# Reshaping a minibinder for an LHH domain-containing protein from Aeribacillus

The surface our binder covered was a mostly helical face of an LHH domain-containing protein from Aeribacillus, where nonpolar side chains lay among arginines and a lysine. The starting design, a 76-residue minibinder, met that face with its second and third helices and the loop between them.

The target sequence: MIGKTGDEVDGKGTGKFSKYDVGLYKEIKGVPRLDAHHVGQKAIMKKFIRNYDPNNAPAILIPKAGHTRKGPRGIVLRSSKGIESVRQLLARDIMELRRVYPDIPNSQLRKLIELNKQLYPEMRRR

The starting binder: MKKKEKKKKFLKTLKKYEKLIKKDADKFSKKELQKTLDFLMDKYIQYLLDLNDDEEVNSTFDKVHNLYEDKIKELD

Backbone model:
């Protein structure tokens, strides 16, 4: 997936990304009707990750409209209350994704976790 | 705790909850089932952060998770 996504970065307008694809925000953003959603949440990641770059951060494509925004609206309005580590943030964000978008395949959630683990040493520290 | 012991312990936990849902599903409220799902998901995420993913663990988690989800849907 990441390698294929990288190839398509050069192929503007091909639109080969689909719902629940996981990758770097800058690589997967801009698909009609889908939002590239940061996991973990960028505002809180900035507190824990030195030199955090939201353009090169893990994200997943989720539908923009009509279905799950009305769920507690919590995907986009979650506070940092009680979050004391980037590991806690990731767990919170994955569980919220599952609650709001129950049809996300577990394989895509595993990809999100793995990408965060690869990018951020802080994910391996307890 | 060594990686092999962490895997064994998590698999044992998954098997415990698998038995509970298969045998005693009707003894739990929707709220209790959801709480168990959240607990298992949190433990699974921590497992994946600590260790490399593992086909046996992934498939076992998916099976148990689906059993709880299916029961929750029946109660809706």
């Amino acid at each position: 997936m990441i390698g294929k996504t990288g190839d398509e970065v050069d192929g503007k307008g091909t639109g080969k990304f689909s719902k629940y694809d996981v990758g770097l925000y800058k690589e997967i953003k801009g698909v009609p009707r889908l939002d590239a959603h940061h996991v973990g949440q960028k505002a809180i990641m900035k507190k824990f990750i030195r030199n955090y770059d939201p353009n090169n951060a893990p994200a997943i494509l989720i539908p923009k409209a009509g279905h799950t925004r009305k769920g507690p609206r919590g995907i986009v309005l979650r506070s940092s209350k009680g979050i004391e580590s980037v590991r806690q943030l990731l767990a919170r964000d994955i569980m919220e994704l599952r609650r709001v978008y129950p049809d996300i395949p577990n394989s895509q959630l595993r990809k999100l976790i793995e990408l965060n683990k690869q990018l951020y040493p802080e994910m391996r520290r307890r | 705790m060594k990686k092999k012991e962490k895997k064994k312990k998590f698999l044992k936990t998954l098997k415990k909850y698998e038995k509970l849902i298969k045998k005693d599903a009707d003894k739990f409220s929707k709220k209790e089932l959801q709480k168990t799902l959240d607990f298992l998901m949190d433990k699974y995420i921590q497992y994946l952060l600590d260790l490399n993913d593992d086909e046996e663990v992934n498939s076992t988690f998916d099976k148990v998770h689906n059993l709880y989800e299916d029961k929750i849907k029946e109660l809706d």

Every structure here was generated by a model, and every effect on binding was predicted from it, never measured. A script chose the swaps, and each candidate was built on the best design so far, the baseline, and compared with it. Swaps always concern the binder, while three-letter names refer to the target unless I assign them to the binder.

1. We began with methionine 41 to valine, leucine 51 to valine and aspartate 53 to glutamate. The methionine, on helix 2, had rested on the target's Met95. In the loop, the leucine's backbone had hydrogen-bonded to Lys117, and the aspartate had no steady partner. The predicted verdict for binding was no real change, so the starting design remained the baseline. The valine at 41 leaned on Arg98 instead, and the glutamate reached Arg110. The bond to Lys117 survived, plausibly because it needed only the main chain.

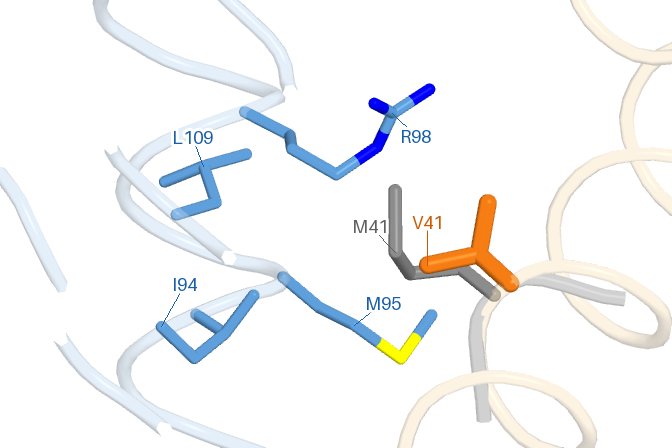
Methionine 41 to valine near the target's Ile94, Met95, Arg98 and Leu109, with the old side chain gray, the new one orange and target residues blue. Dashes in these pictures mark polar contacts in a single prediction; some don't hold up in repeat predictions, and the text doesn't count them.

2. Next, on helix 2, came tyrosine 44 to phenylalanine, glutamine 46 to asparagine and leucine 49 to glutamine. The tyrosine had lain against Arg110 and hydrogen-bonded to it, the glutamine had grazed Arg87 and Ala91, and the leucine had nestled among Arg87, Leu90, Ile113 and Met123. For this variant, we expected binding far weaker than the baseline's. The model found no reliable placement. Losing the tyrosine's hydroxyl and putting an amide into a greasy patch were both plausible causes.

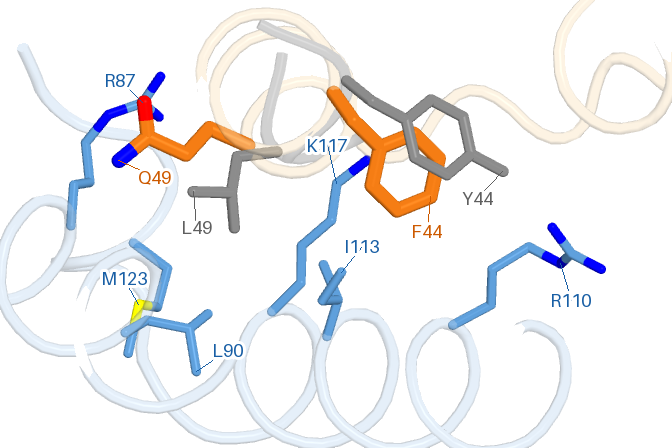
Leucine 49 to glutamine and tyrosine 44 to phenylalanine, overlaid on the earlier pose near the target's Arg87, Leu90, Arg110 and Ile113.

3. This candidate carried leucine 48 to asparagine and histidine 65 to phenylalanine. The leucine, on helix 2, had covered Ile113 while its backbone bonded to Lys117; the histidine, on helix 3, had brushed Arg98 and Asn106. The complex was predicted to form less readily. The binder sat differently, with the asparagine just skimming Arg87 and the phenylalanine against Asn106 and Arg110. Removing a nonpolar partner for Ile113 may have loosened the original arrangement.

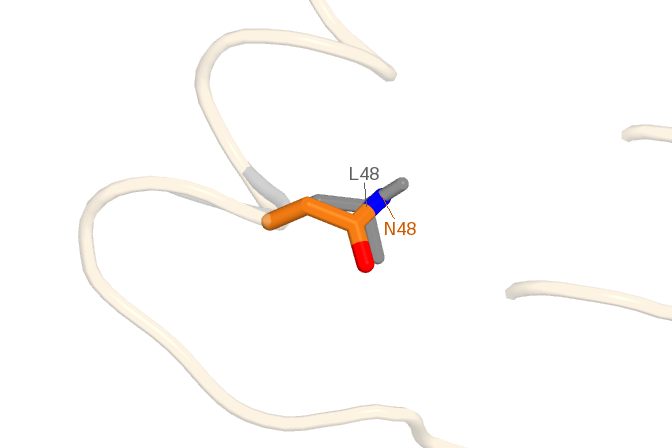
Leucine 48 to asparagine, with the old binder overlaid on the new pose and no target residue near enough to draw.

4. Then came isoleucine 45 to tyrosine and aspartate 50 to glutamate, both on helix 2. The isoleucine had contacted Ala91, Ile94 and Ile113, and the aspartate had formed a salt bridge with Arg87. The computed consequence for complex formation was a large loss. The tyrosine kept those neighbors and added Met95, while the glutamate touched Arg87 without the bridge. The ring may have crowded the interface, or the longer acid may have misplaced its charge.

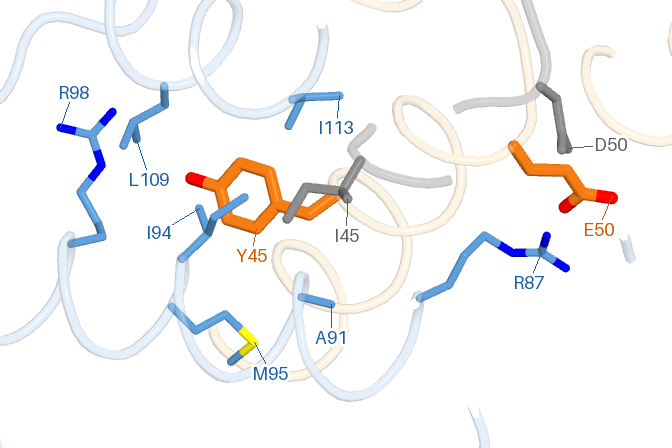
Isoleucine 45 to tyrosine and aspartate 50 to glutamate, with the target's Arg87, Ala91, Ile94, Met95 and Ile113.

5. Here the swaps were aspartate 38 to serine, on helix 2, and glutamate 69 to methionine and lysine 71 to arginine, on helix 3. The aspartate had sat against Met95, the glutamate had paired with Arg98, and the lysine had no lasting contact. As a result, predicted affinity increased, and this became the baseline. The serine only grazed Met95, the methionine settled on Pro102, and the arginine stayed clear. Taking a charge away from Met95 and offering Pro102 a nonpolar partner perhaps outweighed the lost salt bridge.

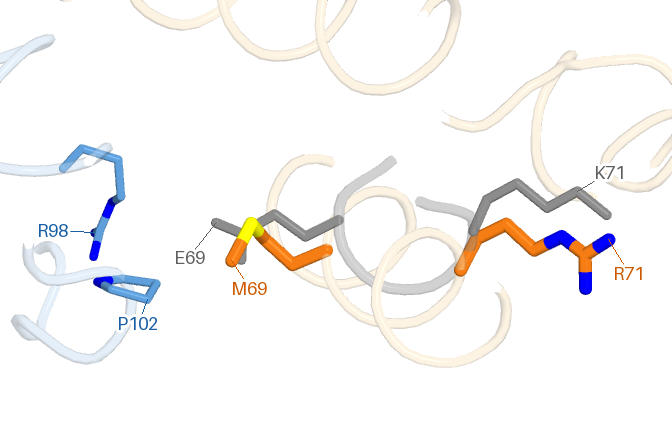
Glutamate 69 to methionine and lysine 71 to arginine, with the target's Arg98 and Pro102.

6. We then saw serine 38 to valine, leucine 49 to aspartate and methionine 69 to tyrosine. The serine had skimmed Met95, the leucine had met Arg87, Ile113, Lys117 and Met123, and the methionine had touched Pro102. With these in place, modelled binding was far weaker than the baseline's, and no trustworthy pose emerged. Despite the positive charges nearby, I suspected the aspartate, since burying a carboxylate against nonpolar side chains is costly.

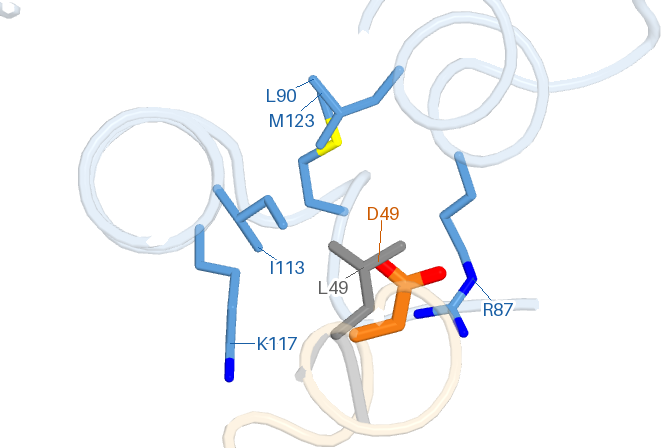
Leucine 49 to aspartate, overlaid on the earlier pose among the target's Arg87, Leu90, Ile113, Lys117 and Met123.

7. Helix 2 next received methionine 41 to isoleucine, isoleucine 45 to proline and glutamine 46 to isoleucine. Their partners had been, respectively, Met95; Ala91, Ile94 and Ile113; and, faintly, Arg87. The predicted verdict was severe impairment. Position 41 shifted to Arg98, the proline traded Ile113 for Met95, and position 46 touched nothing steadily. Contacts rearranged along the helix, with the binder's Tyr44 no longer resting on Arg110 and its Leu49 leaving Ile113. Proline, which cannot donate a backbone hydrogen bond, probably distorted the helix.

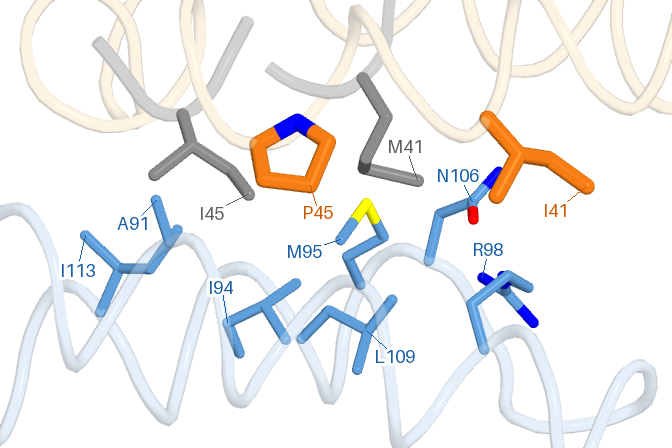
Isoleucine 45 to proline and methionine 41 to isoleucine, with the target's Ala91, Ile94, Met95, Arg98 and Ile113.

8. This candidate combined aspartate 42 to leucine, on helix 2, with aspartate 53 to glutamate. The first had lain against Met95, and the second had just brushed Arg110. We expected stronger binding than the baseline's, so both swaps were carried forward. The leucine met Met95, which the binder's Met41 gave up, and the glutamate lay along Arg110, though near the like charge of Glu114. A hydrocarbon probably suited Met95 better than an acid, but neither swap was tested alone.

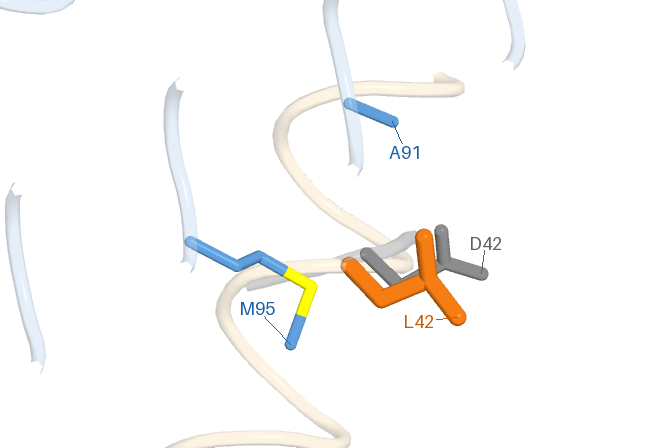
Aspartate 42 to leucine, beside the target's Ala91 and Met95.

9. Now came leucine 20 to isoleucine, methionine 41 to valine and isoleucine 45 to alanine. The leucine, on helix 1, had no steady target contact; the methionine now touched Leu109, and the isoleucine Ala91, Ile94 and Ile113. The complex was predicted to form more readily, giving us a new baseline. Position 20 stayed away, the valine met Ile94, Met95 and Arg98, and the alanine kept Ala91 and Ile94. The binder's Ser38 settled on Met95, its Leu42 reached Ala91, and its Leu49 backbone bonded to Arg87. Smaller side chains apparently let helix 2 sit more snugly.

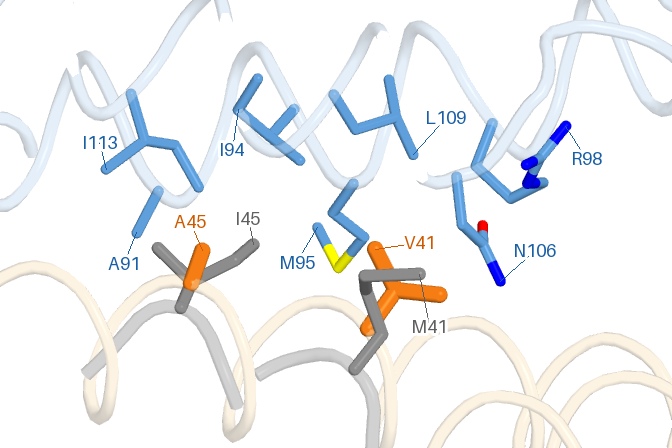
Isoleucine 45 to alanine and methionine 41 to valine, facing the target's Ala91, Ile94, Met95, Arg98 and Leu109.

10. The next swaps were glutamate 53 to tryptophan and, on helix 3, asparagine 58 to alanine and phenylalanine 61 to tyrosine. The first two residues had rested on Arg110, and the third had grazed Asn106. The computed effect on complex formation was a loss. The tryptophan still touched Arg110 and the tyrosine leaned on Asn106, but the alanine reached nothing. The binder's Tyr44 let go of Arg110 and its Asp62 lost the salt bridge there, suggesting that this polar network was easily disturbed.

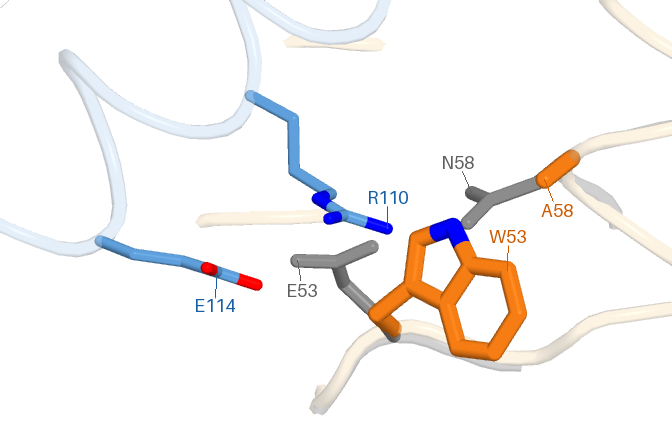
Glutamate 53 to tryptophan and asparagine 58 to alanine, near the target's Arg110 and Glu114.

11. We moved to tyrosine 44 to glutamine, leucine 49 to proline and leucine 51 to tyrosine. The tyrosine had held Arg110, leucine 49 had filled the patch around Leu90, Ile113 and Met123, and leucine 51 had bonded to Lys117 through its backbone. Predicted affinity fell sharply, and the model could not place the binder with confidence. Glutamine offered no ring to lie against the arginine, and proline probably both underfilled the patch and strained the helix.

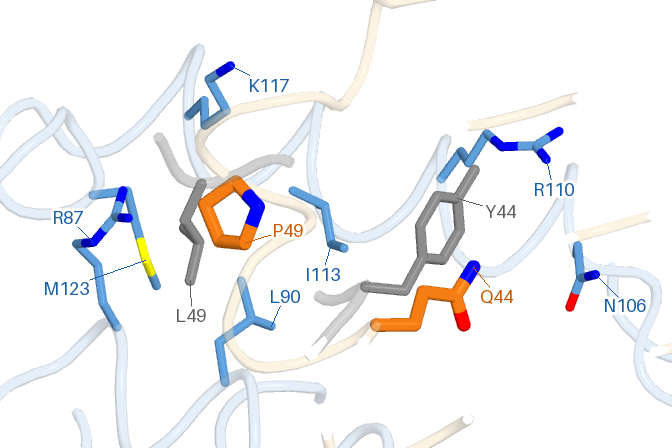
Leucine 49 to proline and tyrosine 44 to glutamine, with the target's Arg87, Leu90, Arg110, Ile113 and Met123.

12. This candidate paired tyrosine 44 to proline with aspartate 62 to threonine. Both residues had engaged Arg110, the aspartate from helix 3 through a salt bridge, while also hydrogen-bonding to Asn106. With these in place, modelled binding was far weaker than the baseline's. No dependable pose appeared, perhaps because Arg110 lost ring and countercharge together while proline disrupted helix 2.

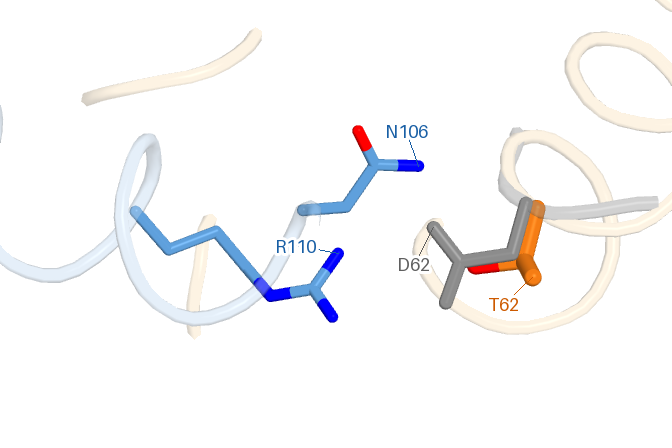
Aspartate 62 to threonine, overlaid on the earlier pose beside the target's Asn106 and Arg110.

13. Then came glutamine 46 to glutamate and phenylalanine 61 to isoleucine, at positions that had only brushed Ala91 and Asn106, respectively. The predicted verdict was impairment. Both new side chains remained marginal, so their own contacts did not explain it. Elsewhere, the binder's Val41 gained Leu109, but its His65 lost a hydrogen bond to Arg98 and its Lys73 a salt bridge to Asp103, hinting that helix 3 had shifted.

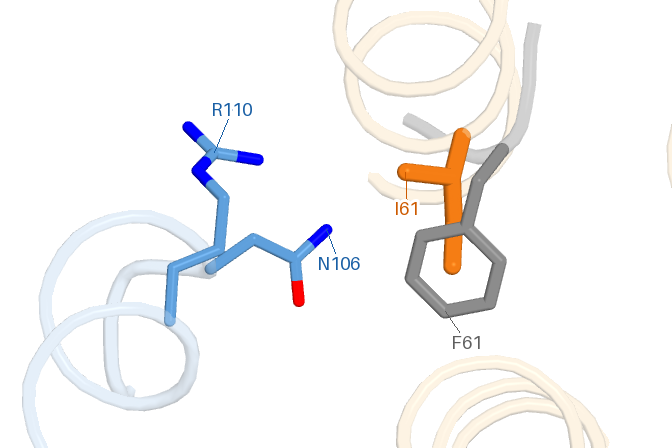
Phenylalanine 61 to isoleucine, near the target's Asn106 and Arg110.

14. Here we had leucine 51 to phenylalanine, asparagine 58 to threonine and aspartate 62 to leucine. These positions had supplied the backbone bond to Lys117, contact with Arg110, and the polar links to Asn106 and Arg110. We expected binding far weaker than the baseline's. The backbone bond held, but the threonine hardly reached Arg110 and the leucine merely rested on Asn106. The binder's Tyr44 hydrogen bond and Lys73 salt bridge also went. Its Glu53 now paired with Arg110, which apparently could not compensate.

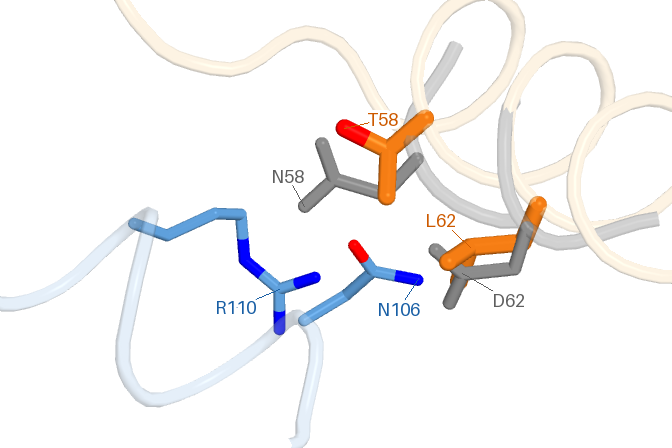
Aspartate 62 to leucine and asparagine 58 to threonine, with the target's Asn106 and Arg110.

15. Next were leucine 51 to tyrosine, at the backbone link to Lys117, and aspartate 62 to histidine, at the partner of Asn106 and Arg110. The complex was predicted to form less readily. The tyrosine kept the backbone bond, while the histidine only skimmed Asn106, and the binder's Glu53 again took up a salt bridge with Arg110. The likely cost was losing a well-placed negative charge at 62.

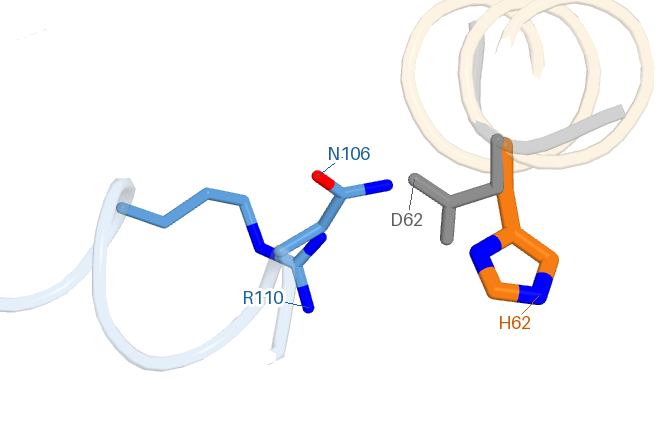
Aspartate 62 to histidine, beside the target's Asn106 and Arg110.

16. This candidate carried alanine 45 to glutamate, leucine 48 to phenylalanine and leucine 49 to methionine. The alanine had faced Ala91 and Ile94, both leucines had covered Ile113, and leucine 49 had also met Arg87, Leu90, Lys117 and Met123. The computed consequence was a large loss. The glutamate bridged to Arg98 but left Ala91, the phenylalanine added Arg110 and Glu114, and the methionine lost Lys117 and the backbone bond to Arg87. The binder's Ser38, Val41 and Leu42 each lost a partner, suggesting that the extra bulk lifted helix 2.

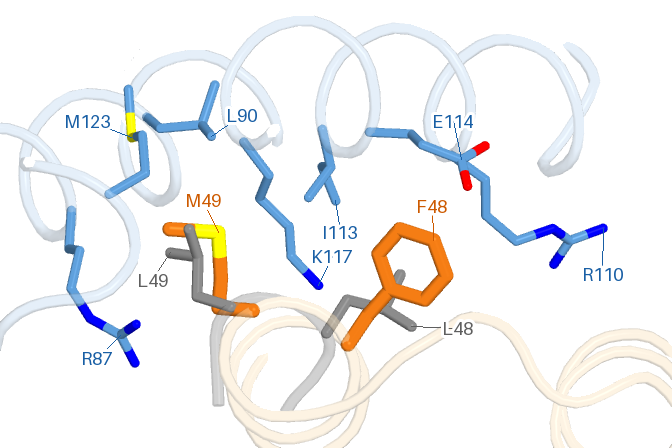
Leucine 49 to methionine and leucine 48 to phenylalanine, with the target's Arg87, Leu90, Arg110, Ile113 and Met123.

The best design was candidate 9, which also inherited the swaps of candidates 5 and 8. Its interface was modelled with confidence, and its predicted binding was far stronger than the starting design's.

The final binder: MKKKEKKKKFLKTLKKYEKIIKKDADKFSKKELQKTLSFLVLKYAQYLLDLNEDEEVNSTFDKVHNLYMDRIKELD

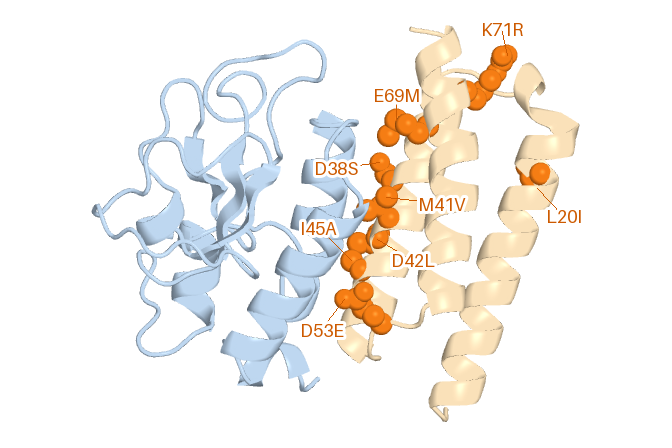
The final complex, with the target pale blue, the binder pale orange and side chains that differ from the start as orange spheres.

So what did this target want? Since swaps always came in groups, each preference was an inference. Along helix 2, the predictions favored compact, uncharged side chains facing the target's Ala91, Ile94 and Met95: the binder's Ser38, Val41, Leu42 and Ala45. They favored keeping its Leu48 and Leu49 over the nonpolar patch around the target's Ile113, and its Asp50 opposite Arg87.

Around the target's Arg110, they favored the binder's Tyr44, with both ring and hydroxyl, and the negative charge of its Asp62, supported by its Glu53 and Asn58. Farther along helix 3, the binder's Met69 offered a nonpolar partner to the target's Pro102, while its position 51 contributed through the backbone. The things to avoid, on these predictions, were proline in helix 2, an aromatic ring or a charge at 45, polar side chains at 48 and 49, and trading away the binder's Tyr44 or Asp62.